An arginine in a loop of beta-methylmalyl-CoA dehydratase (mch) from Chloroflexus aurantiacus stood at the center of this site. The starting nanobody hydrogen-bonded to its backbone through CDR1 and rested against it through CDR3, while CDR2 met the neighboring residues.

Target sequence: SAKTNPGNFFEDFRLGQTIVHATPRTITEGDVALYTSLYGSRFALTSSTPFAQSLGLERAPIDSLLVFHIVFGKTVPDISLNAIANLGYAGGRFGAVVYPGDTLSTTSKVIGLRQNKDGKTGVVYVHSVGVNQWDEVVLEYIRWVMVRKRDPNAPAPETVVPDLPDSVPVTDLTVPYTVSAANYNLAHAGSNYLWDDYEVGEKIDHVDGVTIEEAEHMQATRLYQNTARVHFNLHVEREGRFGRRIVYGGHIISLARSLSFNGLANALSIAAINSGRHTNPSFAGDTIYAWSEILAKMAIPGRTDIGALRVRTVATKDRPCHDFPYRDAEGNYDPAVVLDFDYTVLMPRRG

Starting nanobody: EVQLVESGGGVVQPGGSLRLSCAASGFTFSEYSLYWYRQAAGIERELIARITSGGSTRYVDSVKGRFTISRDNSENTMYLQMNSLRAEDTGLYYCAKPFDWYDEDVFDIWGQGTLVTVSS

This is the structural model for those sequences.
């Protein structure tokens, strides 16, 4: 029917195209409660209004990753409904603080196109911007996604692969001017280890594991209004590559972040997503473990009370992380690795 | 490196039986659906059977009731039991897996093939 959305195929995208995604979304207290119940994250900033107020915020803000998943979810019907795989992320910069009651909407621009050698698929690079009801940017990021062609014989577009940033520079990070760590409560935060206490190259096993349940990963994906069919429709997916529904990669990101509390409790908020890769599929029944490496420590200009840490968090399935599984000498990921996530967190400093 | 190695082909009389094997390595075998294809001289490869990770099977009409696909995840091996063989079953038989999770070159991966000849 002409009234149903078939989604876009690779040949439907044009370089420079702007897409205004439908269905703006008001985030509610109920959404926060559901997000918390799915991951059990203990970071005090997003869990405790008195804690957030002691830092100068109005109340407990929405978790950066919930913002990310909602902004991402708005794009799915237009960009990735006919996608085979989300390949990566770059340049993720968080902006204005989001609270329950705020309404988010997303716009995307096609910044790159590359047909794959098979002639049946192509890669679409998009820059997406999420804004609140006052047109303040809450998040911008780049992602690239492999999308099927409708017609394998359709001519390839001119190949354009954008320059992707390695990281978001510290000077571009948003630290609200009202935020102060001068009276920071270590006991309520759950750790005595601050920005000063971590060393570049330090590796931290987060120890605990969480098993993925079928209904929970689907509930999480619906919470974000991410409607990619691969996560839900077993009637179709039992005939596919895996014979099963696959877990949304963002669910793994949020599980890994929650696990990272044990070892990084004072990493209060994610200020940037520098890069990310979903290296292997995840399924219900898999147990997720995680470990992190401190990639860089960065002073924030004009601030002595808050610093930034660039962190790699690696998640595995069914493999504890005491030996820090990652890549071999040839650069191939260990088969157990399901996530390689490079992000920047804000953390209090002593001086 | 992904490797698929077929074996068990040979010469057999009409009405006979053969069992083909596909030994796999270099990927998480139990997670993937797997395929058998055949190719007669001068024509394109034809999908003849598929088995999903959960064990569900599907066959092309010309082999239904005569061929049985199966898998042993503990041995990373897939099988094709071929009964009541006919002359038209003659060809090169390949096992295949779908493209890898993160592989930007979206091609199914194939073995070298094993030859089946049905002749009197």
């Amino acid at each position: 029917s002409a009234k149903t959305n078939p989604g876009n195929f690779f040949e439907d995208f044009r370089l420079g195209q702007t897409i205004v995604h439908a269905t703006p979304r008001t985030i509610t207290e109920g959404d926060v409660a559901l997000y918390t119940s799915l991951y059990g994250s203990r970071f005090a900033l997003t869990s405790s209004t008195p804690f957030a107020q002691s830092l100068g915020l109005e109340r407990a803000p929405i978790d950066s990753l919930l913002v990310f998943h909602i902004v991402f979810g708005k794009t799915v019907p237009d960009i990735s409904l006919n996608a085979i795989a989300n390949l990566g992320y770059a340049g993720g910069r968080f902006g204005a603080v989001v609270y329950p009651g705020d309404t988010l909407s997303t716009t995307s621009k096609v910044i790159g196109l590359r047909q794959n050698k098979d002639g049946k698929t192509g890669v679409v690079y998009v820059h997406s911007v999420g804004v609140n009801q006052w047109d303040e940017v809450v998040l911008e990021y780049i992602r690239w996604v492999m999308v099927r062609k409708r017609d394998p014989n359709a001519p390839a577009p001119e190949t354009v692969v954008p320059d992707l940033p390695d990281s978001v520079p510290v000077t571009d990070l948003t630290v609200p001017y009202t935020v102060s760590a001068a009276n920071y409560n270590l006991a309520h935060a759950g750790s005595n280890y601050l920005w000063d206490d971590y060393e570049v190259g330090e590796k931290i096993d987060h120890v605990d594991g969480v098993t993925i349940e079928e209904a929970e990963h689907m509930q999480a994906t619906r919470l974000y209004q991410n409607t990619a069919r691969v996560h839900f429709n077993l009637h179709v997916e039992r005939e596919g590559r895996f014979g099963r529904r696959i877990v949304y990669g963002g669910h793994i990101i949020s599980l890994a972040r929650s696990l990272s509390f044990n070892g990084l409790a004072n990493a209060l908020s994610i200020a940037a997503i520098n890069s990310g890769r979903h290296t292997n599929p995840s399924f219900a029944g898999d147990t997720i473990y995680a470990w992190s490496e401190i990639l860089a420590k960065m002073a924030i200009p004009g601030r002595t009370d808050i610093g930034a840490l660039r962190v790699r968090t690696v998640a595995t399935k069914d493999r504890p992380c005491h030996d820090f599984p990652y890549r071999d000498a040839e650069g191939n990921y260990d088969p157990a690795v399901v996530l390689d996530f490079d992000y920047t967190v804000l953390m209090p400093r002593r001086g | 490196e992904v490797q698929l190695v077929e074996s068990g082909g040979g010469v057999v009389q009409p009405g006979g039986s053969l069992r083909l094997s596909c030994a796999a390595s270099g990927f998480t075998f139990s997670e993937y659906s797997l395929y058998w294809y055949r190719q007669a001289a001068g024509i394109e490869r034809e999908l003849i059977a598929r088995i999903t990770s959960g064990g569900s099977t599907r066959y092309v009409d010309s082999v239904k009731g005569r061929f049985t696909i199966s898998r042993d995840n503990s041995e990373n091996t897939m099988y094709l039991q071929m009964n009541s063989l006919r002359a038209e079953d003659t060809g090169l038989y390949y096992c295949a897996k779908p493209f890898d999770w993160y592989d930007e070159d979206v091609f199914d991966i194939w073995g070298q093939g094993t030859l089946v000849t049905v002749s009197s």

All structures, and all verdicts on whether an edit strengthened, weakened or preserved binding, were computed rather than measured. Numbering runs sequentially along each chain, with no antibody scheme, making that arginine target R241. Each round edited the template, meaning the best design up to that point.

## Round 1: Position 101

The predicted binding outcome for W101N, compared with the starting template, was a loss. In CDR3, W101 had lain against target F242, I246, N280 and P281 and hydrogen-bonded to the H278 backbone. Asparagine only grazed target T279, and was probably too small and polar to cover this largely nonpolar patch. W101 stayed.

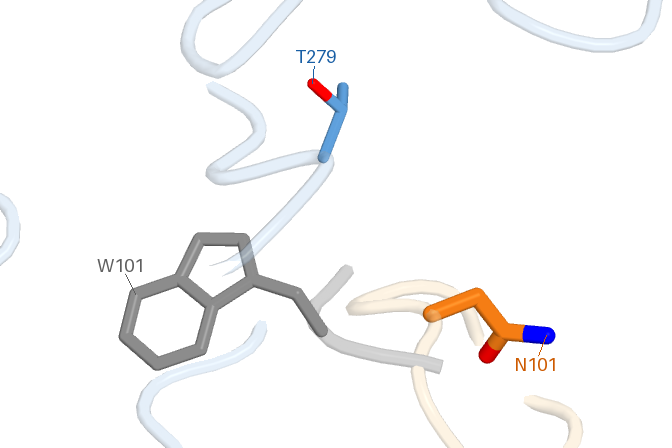
W101N near target T279, with the old binder laid onto the new pose, the old side chain gray, the new one orange and target residues blue. Dashes in these pictures mark polar contacts in a single prediction; the text counts only contacts that most of the models share.

## Round 2: Position 52

T52N likely made the nanobody a tighter binder than the template, according to the prediction. This CDR2 position kept its contact with target G243 and gained a hydrogen bond to the target R238 backbone. The amide of asparagine reaches farther than the hydroxyl of threonine, which plausibly explained the gain. N52 entered the template.

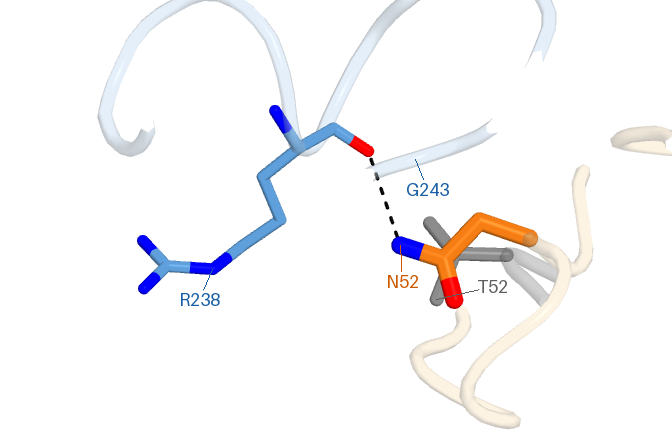
T52N beside target R238 and G243.

## Round 3: Positions 32, 103 and 106

The model suggested that Y32W+D103N+V106T left affinity lower than before. In CDR1, W32 touched target R241 as well as F242. In CDR3, T106 traded target D118, T121 and M146 for N116, while position 103 stayed peripheral. Binder W101 lost its hold on target F242, I246 and H278, a possible cause that could not be traced to one edit. All were dropped.

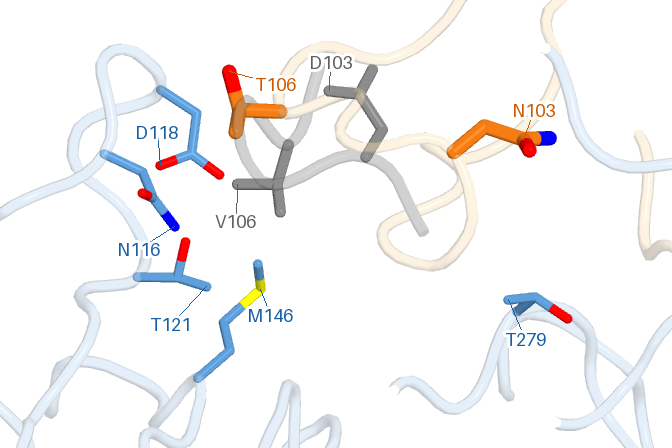
V106T+D103N with target N116, D118, T121, M146 and T279.

## Round 4: Positions 56 and 103

Carrying S56E+D103N, the binder was expected to attach about as firmly as the template. E56 in CDR2 turned a glancing contact with target R238 into a salt bridge, and N103 merely brushed target L87. Binder W101 shifted toward target I84 and V230 and away from H278, T279 and N280, perhaps offsetting the new charge pair. Neither edit was kept.

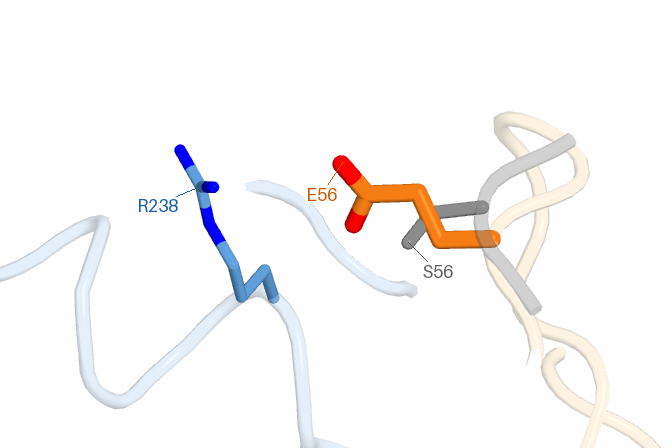
S56E beside target R238.

## Round 5: Positions 33, 103 and 106

With S33T+D103N+V106T, computed target engagement was comparable to the template's. T33 in CDR1 reproduced serine's hydrogen bonds to the backbone of target G240 and R241, as suits another small hydroxyl side chain. T106 gained a hydrogen bond to target D118, while binder W101 lost its bond to target H278. The template stood.

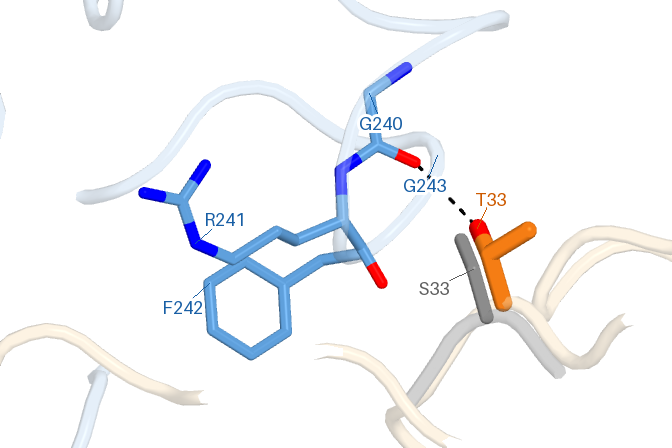
S33T against target G240, R241, F242 and G243.

## Round 6: Positions 100 and 106

For D100E+V106T, the predicted result was a large loss of binding. The complex could not be placed reliably, leaving no new contacts to interpret. Since V106T had been tolerated in round 5, suspicion fell on D100E. D100 had scarcely met target R241, so any role it had may have been in shaping CDR3. Both edits were discarded.

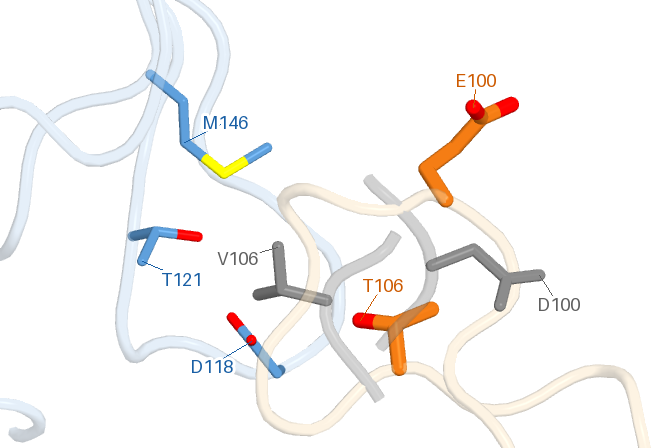
V106T+D100E with target D118, T121 and M146.

## Round 7: Positions 54, 103 and 106

As modelled, G54E+D103N+V106T made the binder neither appreciably tighter nor looser. Where glycine had lacked a stable partner, E54 in CDR2 formed a salt bridge with target R244. T106 again bonded to target D118, and N103 remained marginal. Against this, binder W101, E104 and D105 lost interactions with target H278, N116 and K117, respectively. Nothing was carried forward.

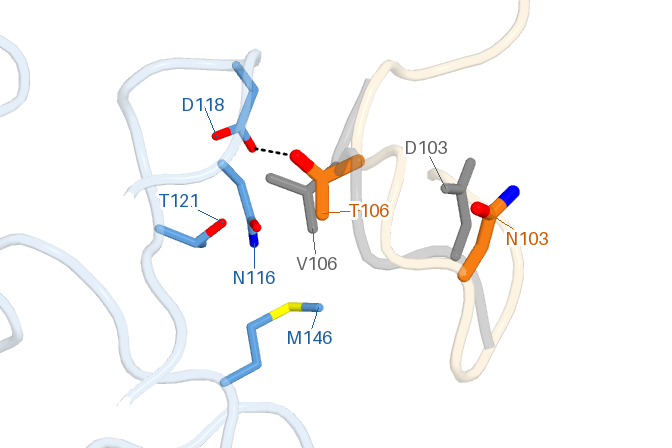
V106T+D103N among target N116, D118, T121 and M146.

## Round 8: Positions 54 and 106

The model suggested that G54E+V106T raised affinity above the template's. E54 paired with target R244, and T106, similar in size to valine but bearing a hydroxyl, hydrogen-bonded to target D118 while still touching M146. Their contributions could not be separated. Only the absence of D103N distinguished this design from round 7, so that edit appeared costly in this setting. E54 and T106 joined the template.

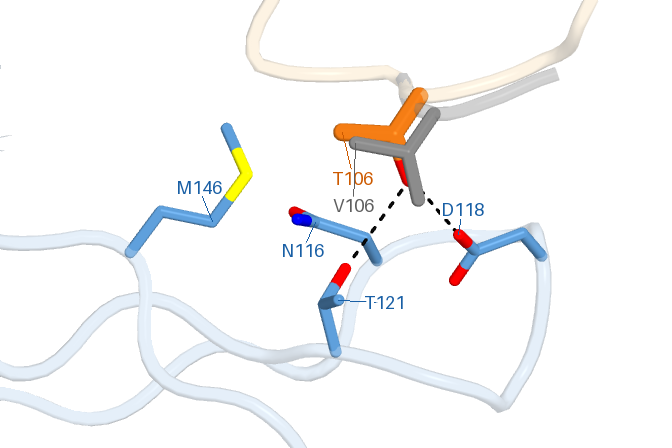
V106T among target N116, D118, T121 and M146.

## Round 9: Positions 33, 58, 102 and 107

Carrying S33W+R58Y+Y102L+F107Y, the binder was predicted to attach far less firmly. No dependable arrangement of the complex emerged. In the template, S33 had bonded to the target backbone at G240 and R241, R58 had paired with target E239, Y102 had touched target T279, and F107 had rested on target K117 and D118. Crowding by tryptophan or loss of the R58 charge could each have mattered. The set was dropped.

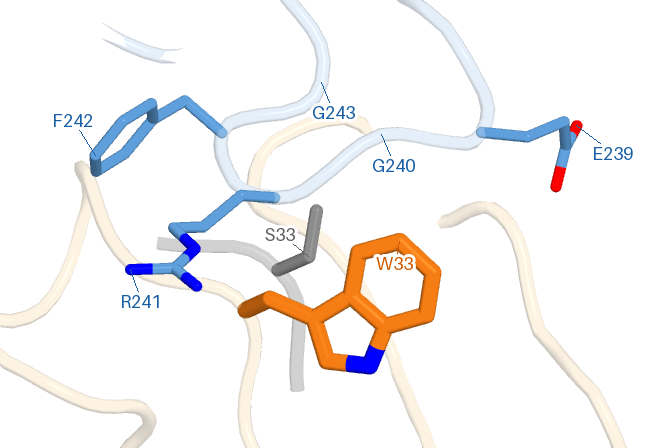
S33W with target E239, G240, R241, F242 and G243.

## Round 10: Positions 28 and 103

T28H+D103N had little effect on computed target engagement. T28 in CDR1 had made no lasting contact, whereas histidine reached target P335 and hydrogen-bonded to its backbone. N103 stayed at the fringe. Binder Y102 gained bonds to target L87 and R277, but binder S56 and W101 lost some packing. The added hydrogen bonds brought no evident net benefit, and the template was unchanged.

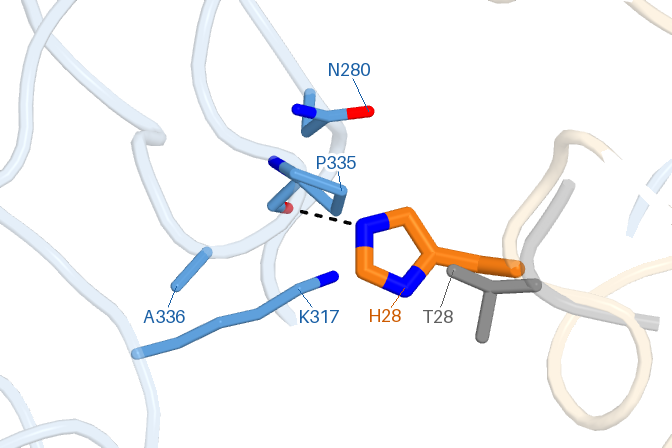
T28H with target N280, K317, P335 and A336.

## Round 11: Positions 54, 56 and 103

Set against the template, E54G+S56E+D103N came out as a predicted loss of binding. The edits effectively moved a glutamate along CDR2, exchanging the salt bridge to target R244 for one to R238, while position 103 still skimmed target M146. Because S56E+D103N had been neutral on an earlier template, removing E54 was the likeliest cause. The template kept E54.

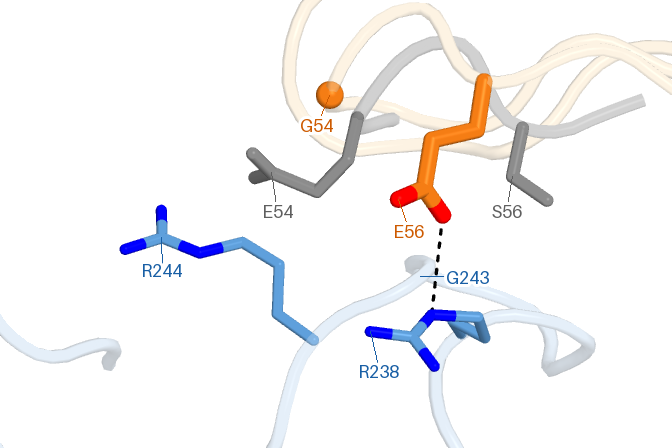
E54G+S56E beside target R238, G243 and R244.

## Round 12: Positions 28, 54 and 103

T28Y+E54G+D103N made the nanobody a far looser binder in the prediction. Y28 settled against target K317, P335 and A336, but G54 gave up target R244 and N103 had no stable partner. Binder S53 and W101 also lost hydrogen bonds to the target backbone at F242 and H278. This again implicated E54G, though the contacts did not clearly explain the size of the drop. No edit was retained.

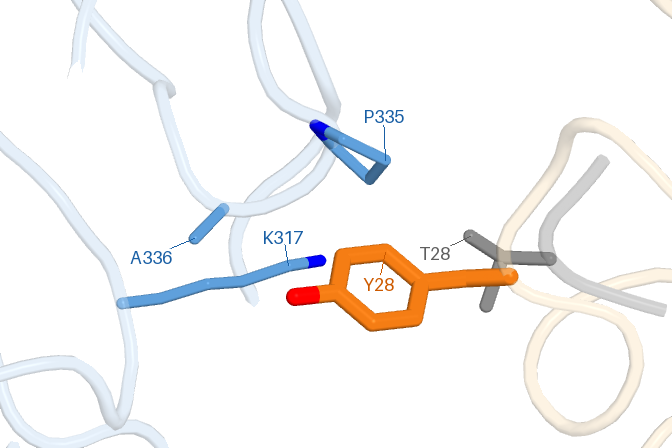
T28Y beside target K317, P335 and A336.

## Round 13: Positions 28, 33, 102 and 103

The model put affinity with T28Y+S33T+Y102H+D103N slightly higher than before. Y28 lay against target K317 and P335, this time with binder E54 present, and T33 preserved the bonds to target G240 and R241. H102 only brushed target T279 and N280, and N103 remained peripheral. Aromatic packing against lysine and proline was a plausible source of the small gain, but was not isolated. All four edits entered the template.

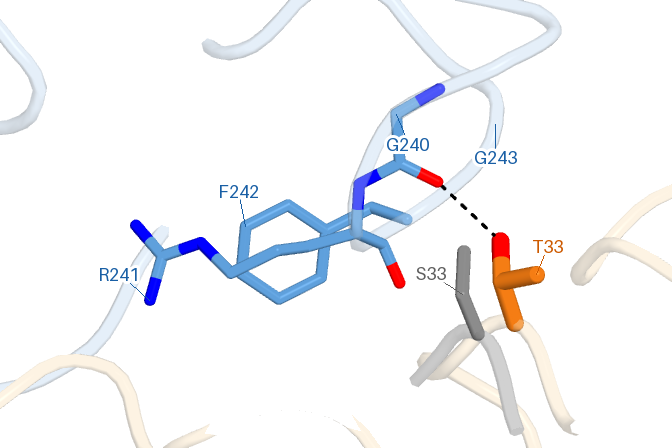
S33T alongside target G240, R241, F242 and G243.

## Round 14: Positions 28, 33 and 102

With Y28R+T33S+H102Y, the binder was expected to hold on with about equal firmness. R28 hydrogen-bonded to the target P335 backbone but brought a positive charge near target K317. S33 kept the same bonds as threonine, and Y102 regained its packing against target T279. These differences may have been minor or may have cancelled, and the template stood.

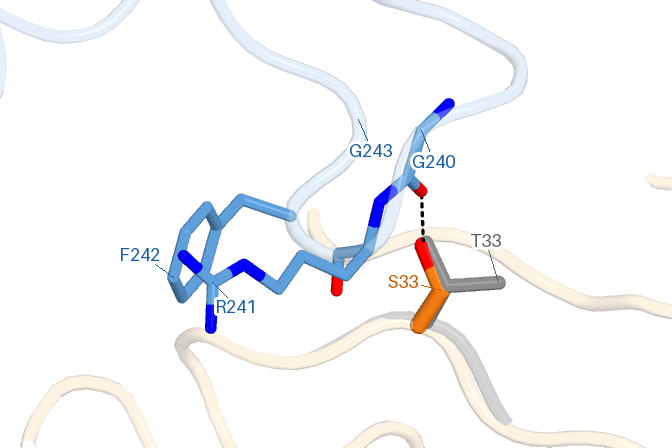
T33S alongside target G240, R241, F242 and G243.

## Round 15: Positions 33 and 106

T33Y+T106N sharply reduced computed target engagement. No trustworthy bound structure resulted, so the fate of the bonds from T33 to target G240 and R241, and from T106 to target D118, was unknown. As in round 9, an aromatic residue at binder position 33 may have crowded the target loop, although neither round tested that alone. Both edits were rejected.

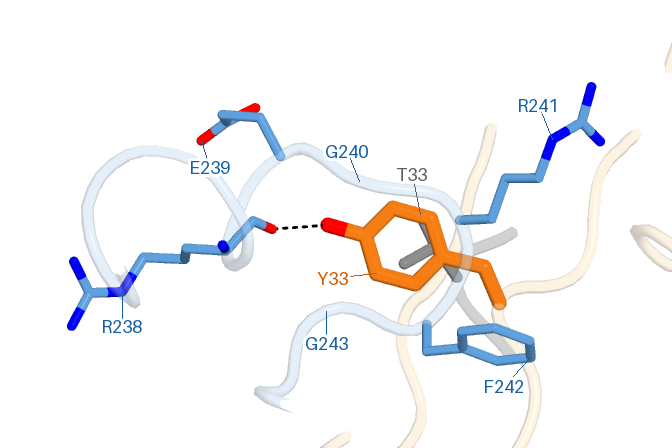
T33Y with target R238, E239, G240, R241, F242 and G243.

## The resulting design

The best design was that of round 13, which differed from the start by T28Y+S33T+T52N+G54E+Y102H+D103N+V106T. Its predicted binding was far better than the starting nanobody's, with moderate confidence in the modelled interface.

Final sequence: EVQLVESGGGVVQPGGSLRLSCAASGFYFSEYTLYWYRQAAGIERELIARINSEGSTRYVDSVKGRFTISRDNSENTMYLQMNSLRAEDTGLYYCAKPFDWHNEDTFDIWGQGTLVTVSS

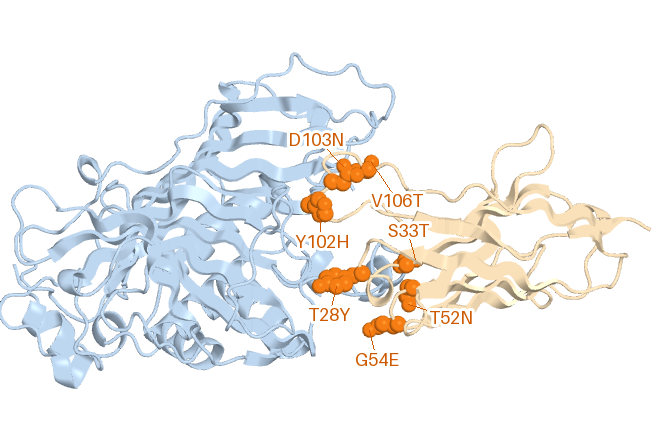
The whole final complex, with the target pale blue, the binder pale orange and side chains that differ from the start as orange spheres.

## What the target wanted

The predictions favored a close, polar fit to the target stretch from R238 to R244. On the binder, that meant serine or threonine at 33, asparagine at 52 to reach the target backbone, and glutamate at 54 facing target R244. Binder R50 and R58 paired with target E239, while P98 and F99 lay against target R241.

In CDR3, they favored tryptophan at 101 over target F242, I246 and P281. Threonine at 106, bonded to target D118, was favored together with binder E54, and nearby E104 paired with target R114. Binder positions 28 and 102 appeared more permissive, with tyrosine at 28 part of only a slight gain.

The predictions argued against replacing W101 with a small polar residue. Less directly, because the evidence came from combined edits, they also argued against bulk at 33, removing E54 and lengthening D100. An extra salt bridge from position 56 came with no predicted gain and did not appear to substitute for the one between binder E54 and target R244.